Engineer: The target is an anti-sigma-factor antagonist protein from Gammaproteobacteria, possibly a single domain of it. Its site spans helices and neighboring loops.

Target sequence: MGVKTQVNDGVVNIYIKGNFDISCYDDFNRTLNEHLDSASKFVIDLSETTYMDSSALGMLLLLREKTGGNPAKIEFTNVTPEVMNILKVAKFDQLFTIV

Starting antibody Fv: VH: QVQLVQSGAEVKKPGSSVKVSCKASGGTLRFLVISWVRQAPGQGLEYLGEVVAIIGFANYNKKFKGRVTITADKSTSTAYMELSSLRSEDTAVYYCARLGVYYSDSDDGGSYWGQGTMVTVSS VL: DVVMTQSPLSLPVTLGQPASISCRSSQSLLYSNGNYRLNWFQQRPGQSPRRLIYKVSNRASGVPDRFSGSGSGTDFTLKISRVEAEDVGVYYCMQELFSYKTFGQGTKLEIK

Predicted complex (target, then binder):
């Protein structure tokens, strides 16, 4: 399981190493539920992600819904050209803050 | 082992809609990604789209975007595909299936397909 | 859009002889992790399809050793080392790049 979490000053950093697929759901959902009330922001780092599919896109939408659709609550960092392309094809660049 | 059981054959008129169900028997849709594929008589396989059942997120082949809606109902362990504005060329067997590799690195590569649902569009 | 082109479309084979089916994609199927997302499916007469090969060369569970896959870039091959009567059917390659999938046109394998 490739979901890792670090919390720094209320900012929840989520790292997905390797495959971002349905096998990540339980860990990803648990991380969201554990930190949702206390987090000032979620920062998603997919720079070590080597595969993404519809499940990954769905999990990112789940995070957006749980944070009330507030784009200030979610940020992507260390975005690779491959991940950026996936996000743009799905029109997620219109839904999320990408740094 | 989960089996995918589809609703029965349908005969439809041009301009109408069809909704095909796909029930997970002996289990639940919770961790499934359900794809929809069709096959016109004597033709090859054509992908329509898929739904991530636990989340309800659907993604579509852009050729069919606007005419196809794919959904999942976790409470009944059933996925649905609805195709609107039917034409004669939509006559096909419609399959639900788990097409993707479940664990990208270590899955055994097994796939699960429903039995197919014949949809005939004729005036 | 990724277009998958198979050849031949019809493949008559003598029992016990090898068979080879080619699949070409309109663009590379390579992910940054070095994996190609190319699958092969078999559809026997009157049946639903089943997966034979995933990620170019991995046999799905229960698929006999006589089936093998290879390829890279845009060119991929399915081989059957010794064709048996139960191998009659239509074979499809399929790409699963990102969130959508496309199939080749199919290759009908027949015993001559």
């Amino acid at each position: 399981m490739g979901v890792k979490t670090q919390v720094n000053d209320g900012v929840v950093n989520i790292y997905i190493k390797g495959n971002f697929d349905i096998s990540c759901y339980d860990d990803f959902n648990r991380t969201l539920n554990e930190h949702l009330d206390s987090a000032s922001k979620f920062v998603i780092d997919l720079s070590e992600t080597t595969y993404m599919d519809s499940s990954a896109l769905g999990m990112l939408l789940l995070l957006r819904e749980k944070t009330g659709g507030n784009p200030a609550k979610i940020e992507f960092t260390n975005v690779t050209p491959e991940v950026m392309n996936i996000l743009k094809v799905a029109k997620f660049d219109q839904l999320f803050t990408i740094v | 082992q989960v089996q995918l059981v589809q609703s029965g054959a349908e005969v439809k008129k041009p301009g109408s809609s069809v909704k095909v169900s796909c029930k997970a028997s002996g289990g639940t849709l919770r961790f499934l990604v359900i794809s929809w594929v069709r096959q016109a008589p004597g033709q090859g396989l054509e992908y329509l789209g898929e739904v991530v059942a636990i989340i309800g997120f659907a993604n579509y082949n852009k050729k069919f975007k606007g005419r196809v809606t794919i959904t999942a109902d976790k409470s009944t362990s059933t996925a649905y595909m609805e195709l609107s504005s039917l034409r004669s060329e939509d006559t096909a067997v419609y399959y639900c299936a788990r097409l993707g590799v479940y664990y990208s690195d270590s899955d055994d590569g097994g796939s699960y397909w429903g039995q197919g649902t014949m949809v005939t569009v004729s005036s | 859009d990724v277009v998958m082109t198979q050849s031949p479309l019809s493949l008559p084979v003598t029992l016990g002889q090898p068979a080879s089916i080619s699949c070409r994609s309109s663009q590379s199927l390579l992910y940054s992790n070095g994996n190609y997302r190319l699958n092969w499916f078999q559809q026997r007469p009157g049946q639903s399809p089943r997966r034979l090969i995933y990620k170019v060369s991995n046999r799905a569970s229960g698929v006999p050793d006589r089936f093998s896959g290879s390829g890279s870039g845009t060119d991929f091959t399915l081989k059957i080392s010794r064709v048996e009567a139960e191998d009659v059917g239509v074979y499809y390659c399929m790409q699963e790049l990102f969130s959508y999938k496309t199939f080749g046109q199919g290759t009908k394998l027949e015993i001559k």

Analyst: All structures and binding effects here are predicted by computation, not measured. HC and LC mark the antibody's heavy and light chains, each numbered sequentially.

Engineer: The first trial is HC F31Y + HC I55F + HC G100R. HC F31 touches target D26, HC I55 meets target Y25, G58 and M59, and HC G100 has no stable contact. What happens?

Analyst: It scores far below the start, which remains the template, our best design so far. No reliable binding arrangement emerges, so contacts cannot explain the drop.

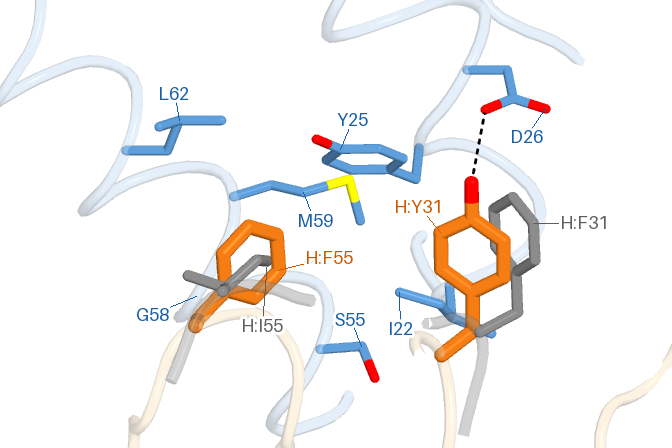
HC I55F and HC F31Y, with old side chains gray, new ones orange, and target residues including Y25, D26 and M59 blue. Only one of the repeated predictions is pictured each time, with dashes for its possible hydrogen bonds; the discussion ignores those that don't recur across predictions.

Engineer: What about HC I55L + HC Y102R? The isoleucine lies against the target's helices, and the tyrosine against target I22.

Analyst: Predicted binding is essentially unchanged, so the template stays. The leucine keeps target Y25 and G58 but loses M59, and the arginine finds no lasting partner. HC I54 picks up target I22, perhaps compensating.

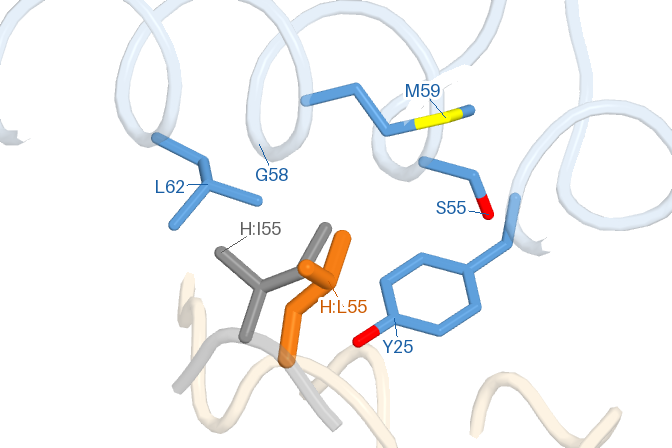
HC I55L beside target Y25, G58 and M59.

Engineer: And HC Y103S + HC S104D + LC Y31L? In CDR-H3, HC Y103 touches target S23 and HC S104 has no steady partner, while LC Y31 meets target Y51.

Analyst: This scores far above the template and replaces it. HC S103 hydrogen-bonds to target S23 and, through backbone, D21. HC D104 grazes target N19. LC L31 still meets target Y51, which gains a backbone hydrogen bond with LC F98. Shedding bulky rings may let the loops settle closer, though no substitution can be credited alone.

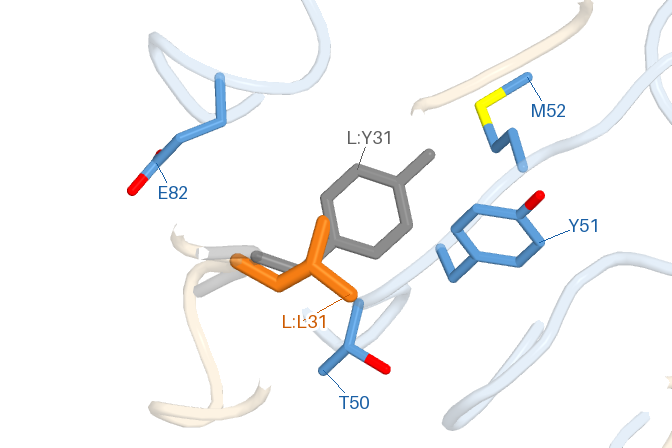
LC Y31L beside target T50 and Y51.

Engineer: HC F57L changes a CDR-H2 ring lying across target S54, L57, G58 and L61. How does it fare?

Analyst: Predicted binding is much weaker. Leucine reaches only target G58 and L61, and HC E50 and HC N59 lose contacts with target S54. A broad ring probably suits the flat helix surface around the glycine.

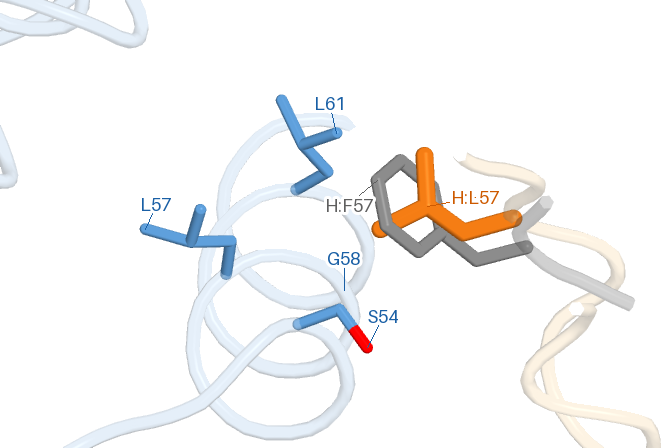
HC F57L beside target S54, L57, G58 and L61.

Engineer: Next is HC Y102L + LC L31V. HC Y102 now only brushes target D21, I22 and D53, and LC L31 rests on target Y51. The result?

Analyst: It scores far below the template. HC L102 skims target D21 and I22, and LC V31 keeps target Y51. LC F98 loses its hydrogen bond, but contacts form elsewhere, leaving the large drop poorly explained.

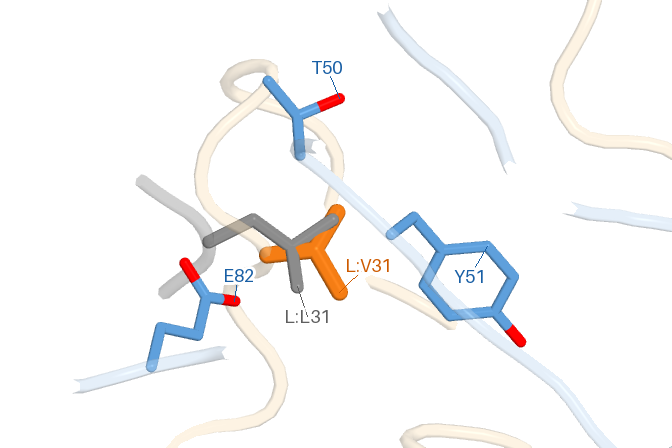
LC L31V beside target T50, Y51 and E82.

Engineer: What of HC I54M + LC R37D, where the old residues touch target Y25 and Y51, respectively?

Analyst: Predicted binding is far weaker, and no dependable complex emerges. Replacing a long positive side chain with a short negative one may undermine the support for target Y51, but the methionine could also contribute.

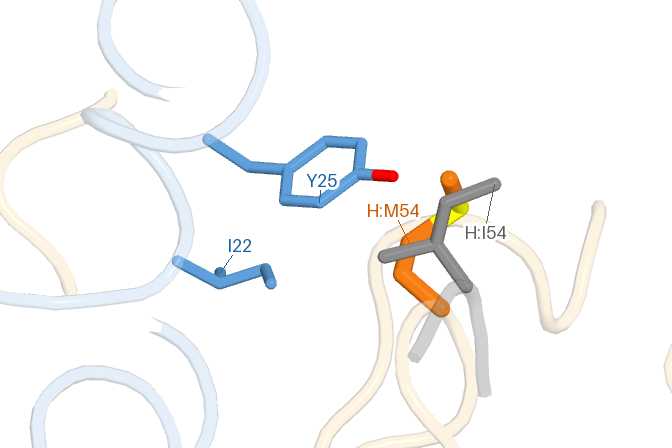
HC I54M beside target I22 and Y25.

Engineer: LC S99L alters a CDR-L3 serine that touches target D53 and has a backbone hydrogen bond to target S54. What follows?

Analyst: It scores above the template and is carried forward. Leucine gives up that bond, keeps target D53 and reaches target L57 and I86. Covering those hydrophobic helix residues likely supplies the gain.

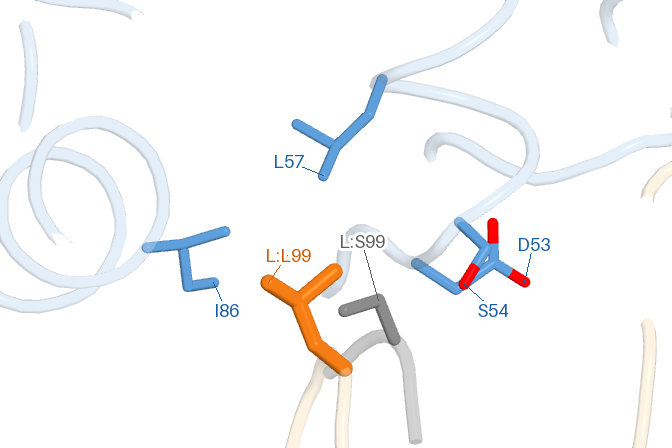
LC S99L beside target D53, L57 and I86.

Engineer: How about HC G100R alone, where glycine has no regular contact?

Analyst: Predicted binding weakens. Arginine hydrogen-bonds to target Y51 and lies against target D53, while LC F98 loses its hold on that tyrosine. The added bulk may disturb an existing fit.

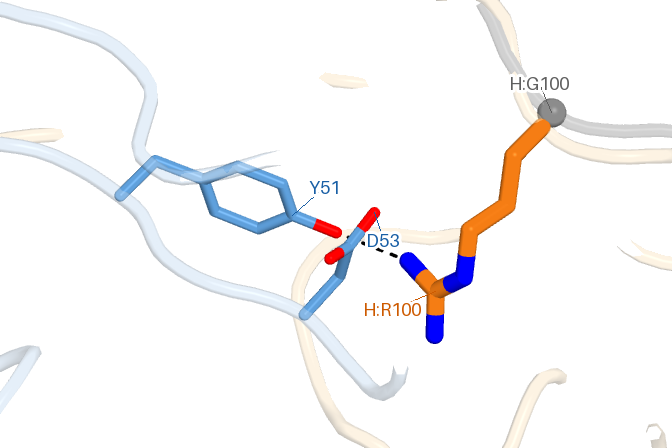
HC G100R beside target Y51 and D53.

Engineer: And HC I55F alone, replacing the isoleucine on target Y25, G58 and M59?

Analyst: That scores below the template. The ring keeps those partners and adds target L62, but LC F98 loses target Y51 and I86. A larger residue here may shift how the antibody sits.

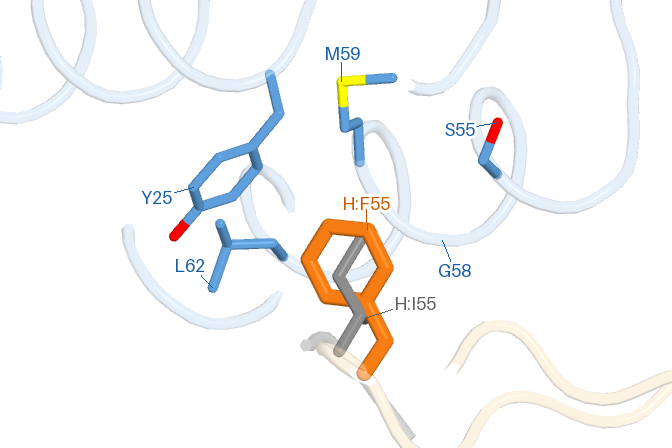
HC I55F beside target Y25, G58, M59 and L62.

Engineer: HC F57V returns to the ring covering target S54, L57, G58 and L61. What does valine do?

Analyst: It gives weaker predicted binding. Like leucine, it retains only target G58 and L61, again suggesting that smaller aliphatic side chains cannot span this surface.

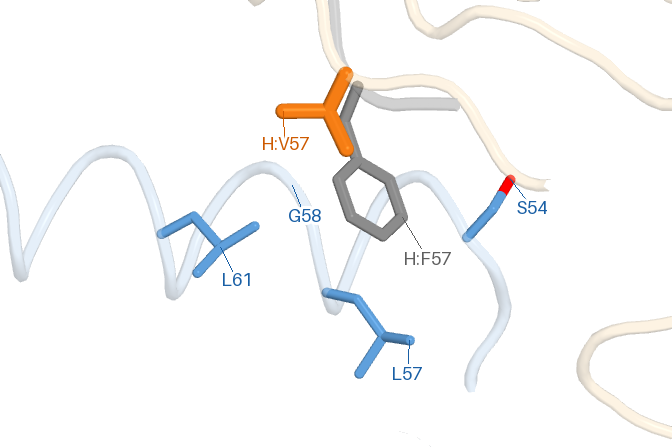
HC F57V against target S54, L57, G58 and L61.

Engineer: Consider LC R37N + LC L99Y. The arginine touches target Y51, and the leucine target D53, L57 and I86.

Analyst: The pair scores far below the template. Asparagine hardly reaches target Y51, and LC F98 stops packing there. The new tyrosine meets target S54 and L57, missing D53 and I86. Lost support or an oversized ring could be responsible.

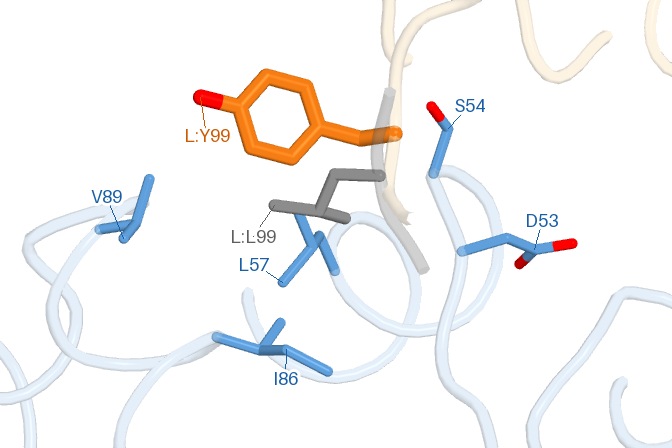
LC L99Y beside target S54, L57 and I86.

Engineer: What about HC I54L + LC S32Y + LC F98R? HC I54 touches target Y25, and LC S32 grazes target T49, T50 and E82. LC F98 contacts target Y51, E82 and I86, with a backbone hydrogen bond to the first.

Analyst: Predicted binding is weaker. HC L54 keeps target Y25. LC Y32 meets target T49, T50 and T80, hydrogen-bonding to the T49 backbone. LC R98 trades the ring's contacts for a salt bridge with target E82. That lost packing may outweigh the additions, though the trial cannot separate them.

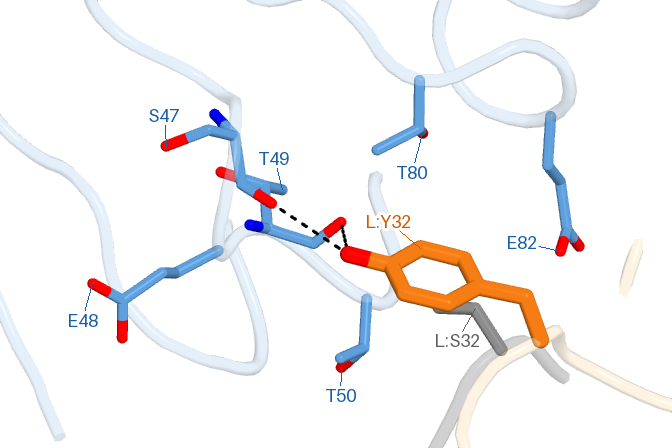
LC S32Y beside target T49, T50 and T80.

Engineer: LC Y100I replaces a tyrosine resting on target V89. Does it matter?

Analyst: It scores about level, and the template stays. Isoleucine makes no steady contact, so touching target V89 seems dispensable. LC F98 also loses target Y51 and I86 here, which cautions against blaming earlier drops on that loss alone.

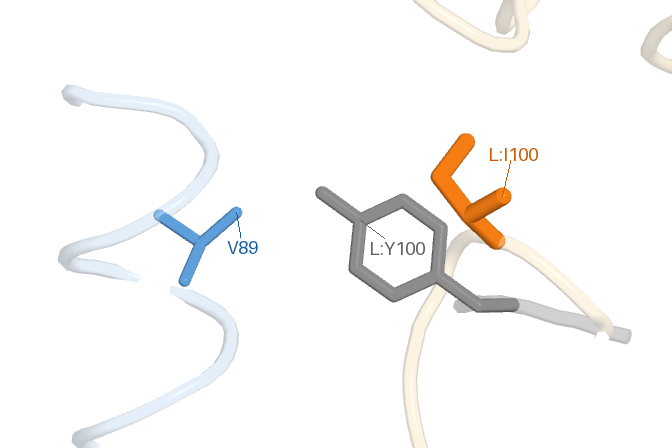
LC Y100I beside target V89.

Engineer: And LC L99I, at the leucine touching target D53, L57 and I86?

Analyst: Predicted binding holds about steady, and leucine is retained. Isoleucine keeps target D53 and L57 without I86, suggesting that aliphatic packing on the first two is enough.

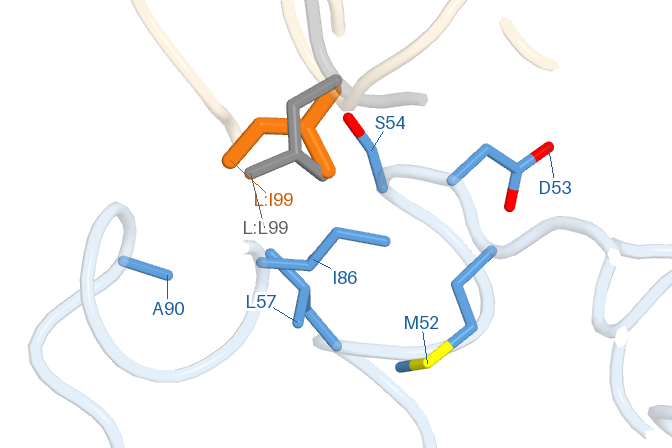
LC L99I against target D53, L57 and I86.

Engineer: How does HC F31Y + LC S32R fare? The phenylalanine now touches target Y25 and D26, while the serine brushes target T49, T50 and E82.

Analyst: Predicted binding is stronger, making this the template. HC Y31 loses target Y25 but packs against and hydrogen-bonds to target D26. LC R32 lies along target E82 and forms a salt bridge. Both plausibly complement the site's acidic residues, though neither is isolated.

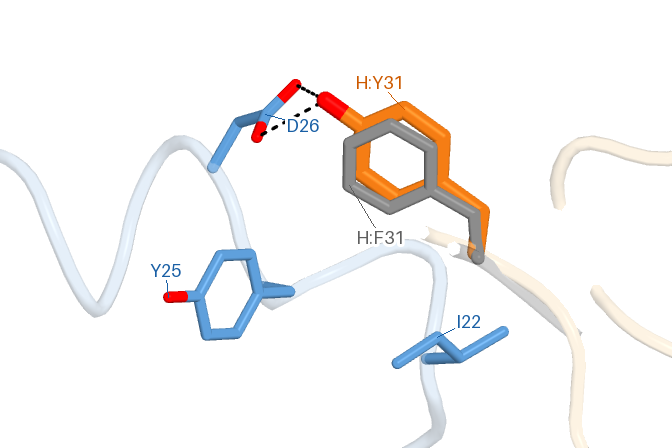
HC F31Y beside target I22, Y25 and D26.

Engineer: Which design is best overall?

Analyst: That one, carrying HC F31Y + HC Y103S + HC S104D + LC Y31L + LC S32R + LC S99L. It scores far above the start, with a confidently predicted interface.

Final sequence: VH: QVQLVQSGAEVKKPGSSVKVSCKASGGTLRYLVISWVRQAPGQGLEYLGEVVAIIGFANYNKKFKGRVTITADKSTSTAYMELSSLRSEDTAVYYCARLGVYSDDSDDGGSYWGQGTMVTVSS VL: DVVMTQSPLSLPVTLGQPASISCRSSQSLLLRNGNYRLNWFQQRPGQSPRRLIYKVSNRASGVPDRFSGSGSGTDFTLKISRVEAEDVGVYYCMQELFLYKTFGQGTKLEIK

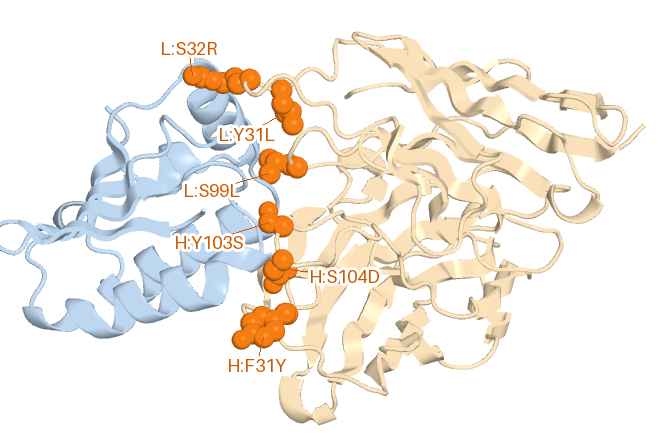
The whole final complex, with the target pale blue, the binder pale orange and side chains that differ from the start as orange spheres.

Engineer: So what does this target want from a binder?

Analyst: Against the helices, the predictions favor well-sized hydrophobic side chains: phenylalanine at HC 57 over target G58, and leucine or isoleucine at HC 55 and LC 99. Around target Y51, they favor keeping LC L31, LC R37 and LC F98, although that evidence comes from combined substitutions.

Elsewhere they favor polar partners, also introduced in groups: HC S103 and HC D104 near target N19, D21 and S23, HC Y31 joining the HC R30 salt bridge at target D26, and LC R32 facing target E82.

They disfavor smaller aliphatic residues at HC 57, phenylalanine at HC 55 and arginine at HC 100, and possibly shortening LC R37 or placing tyrosine at LC 99. An added contact appears to help only when the surrounding interface can accommodate it.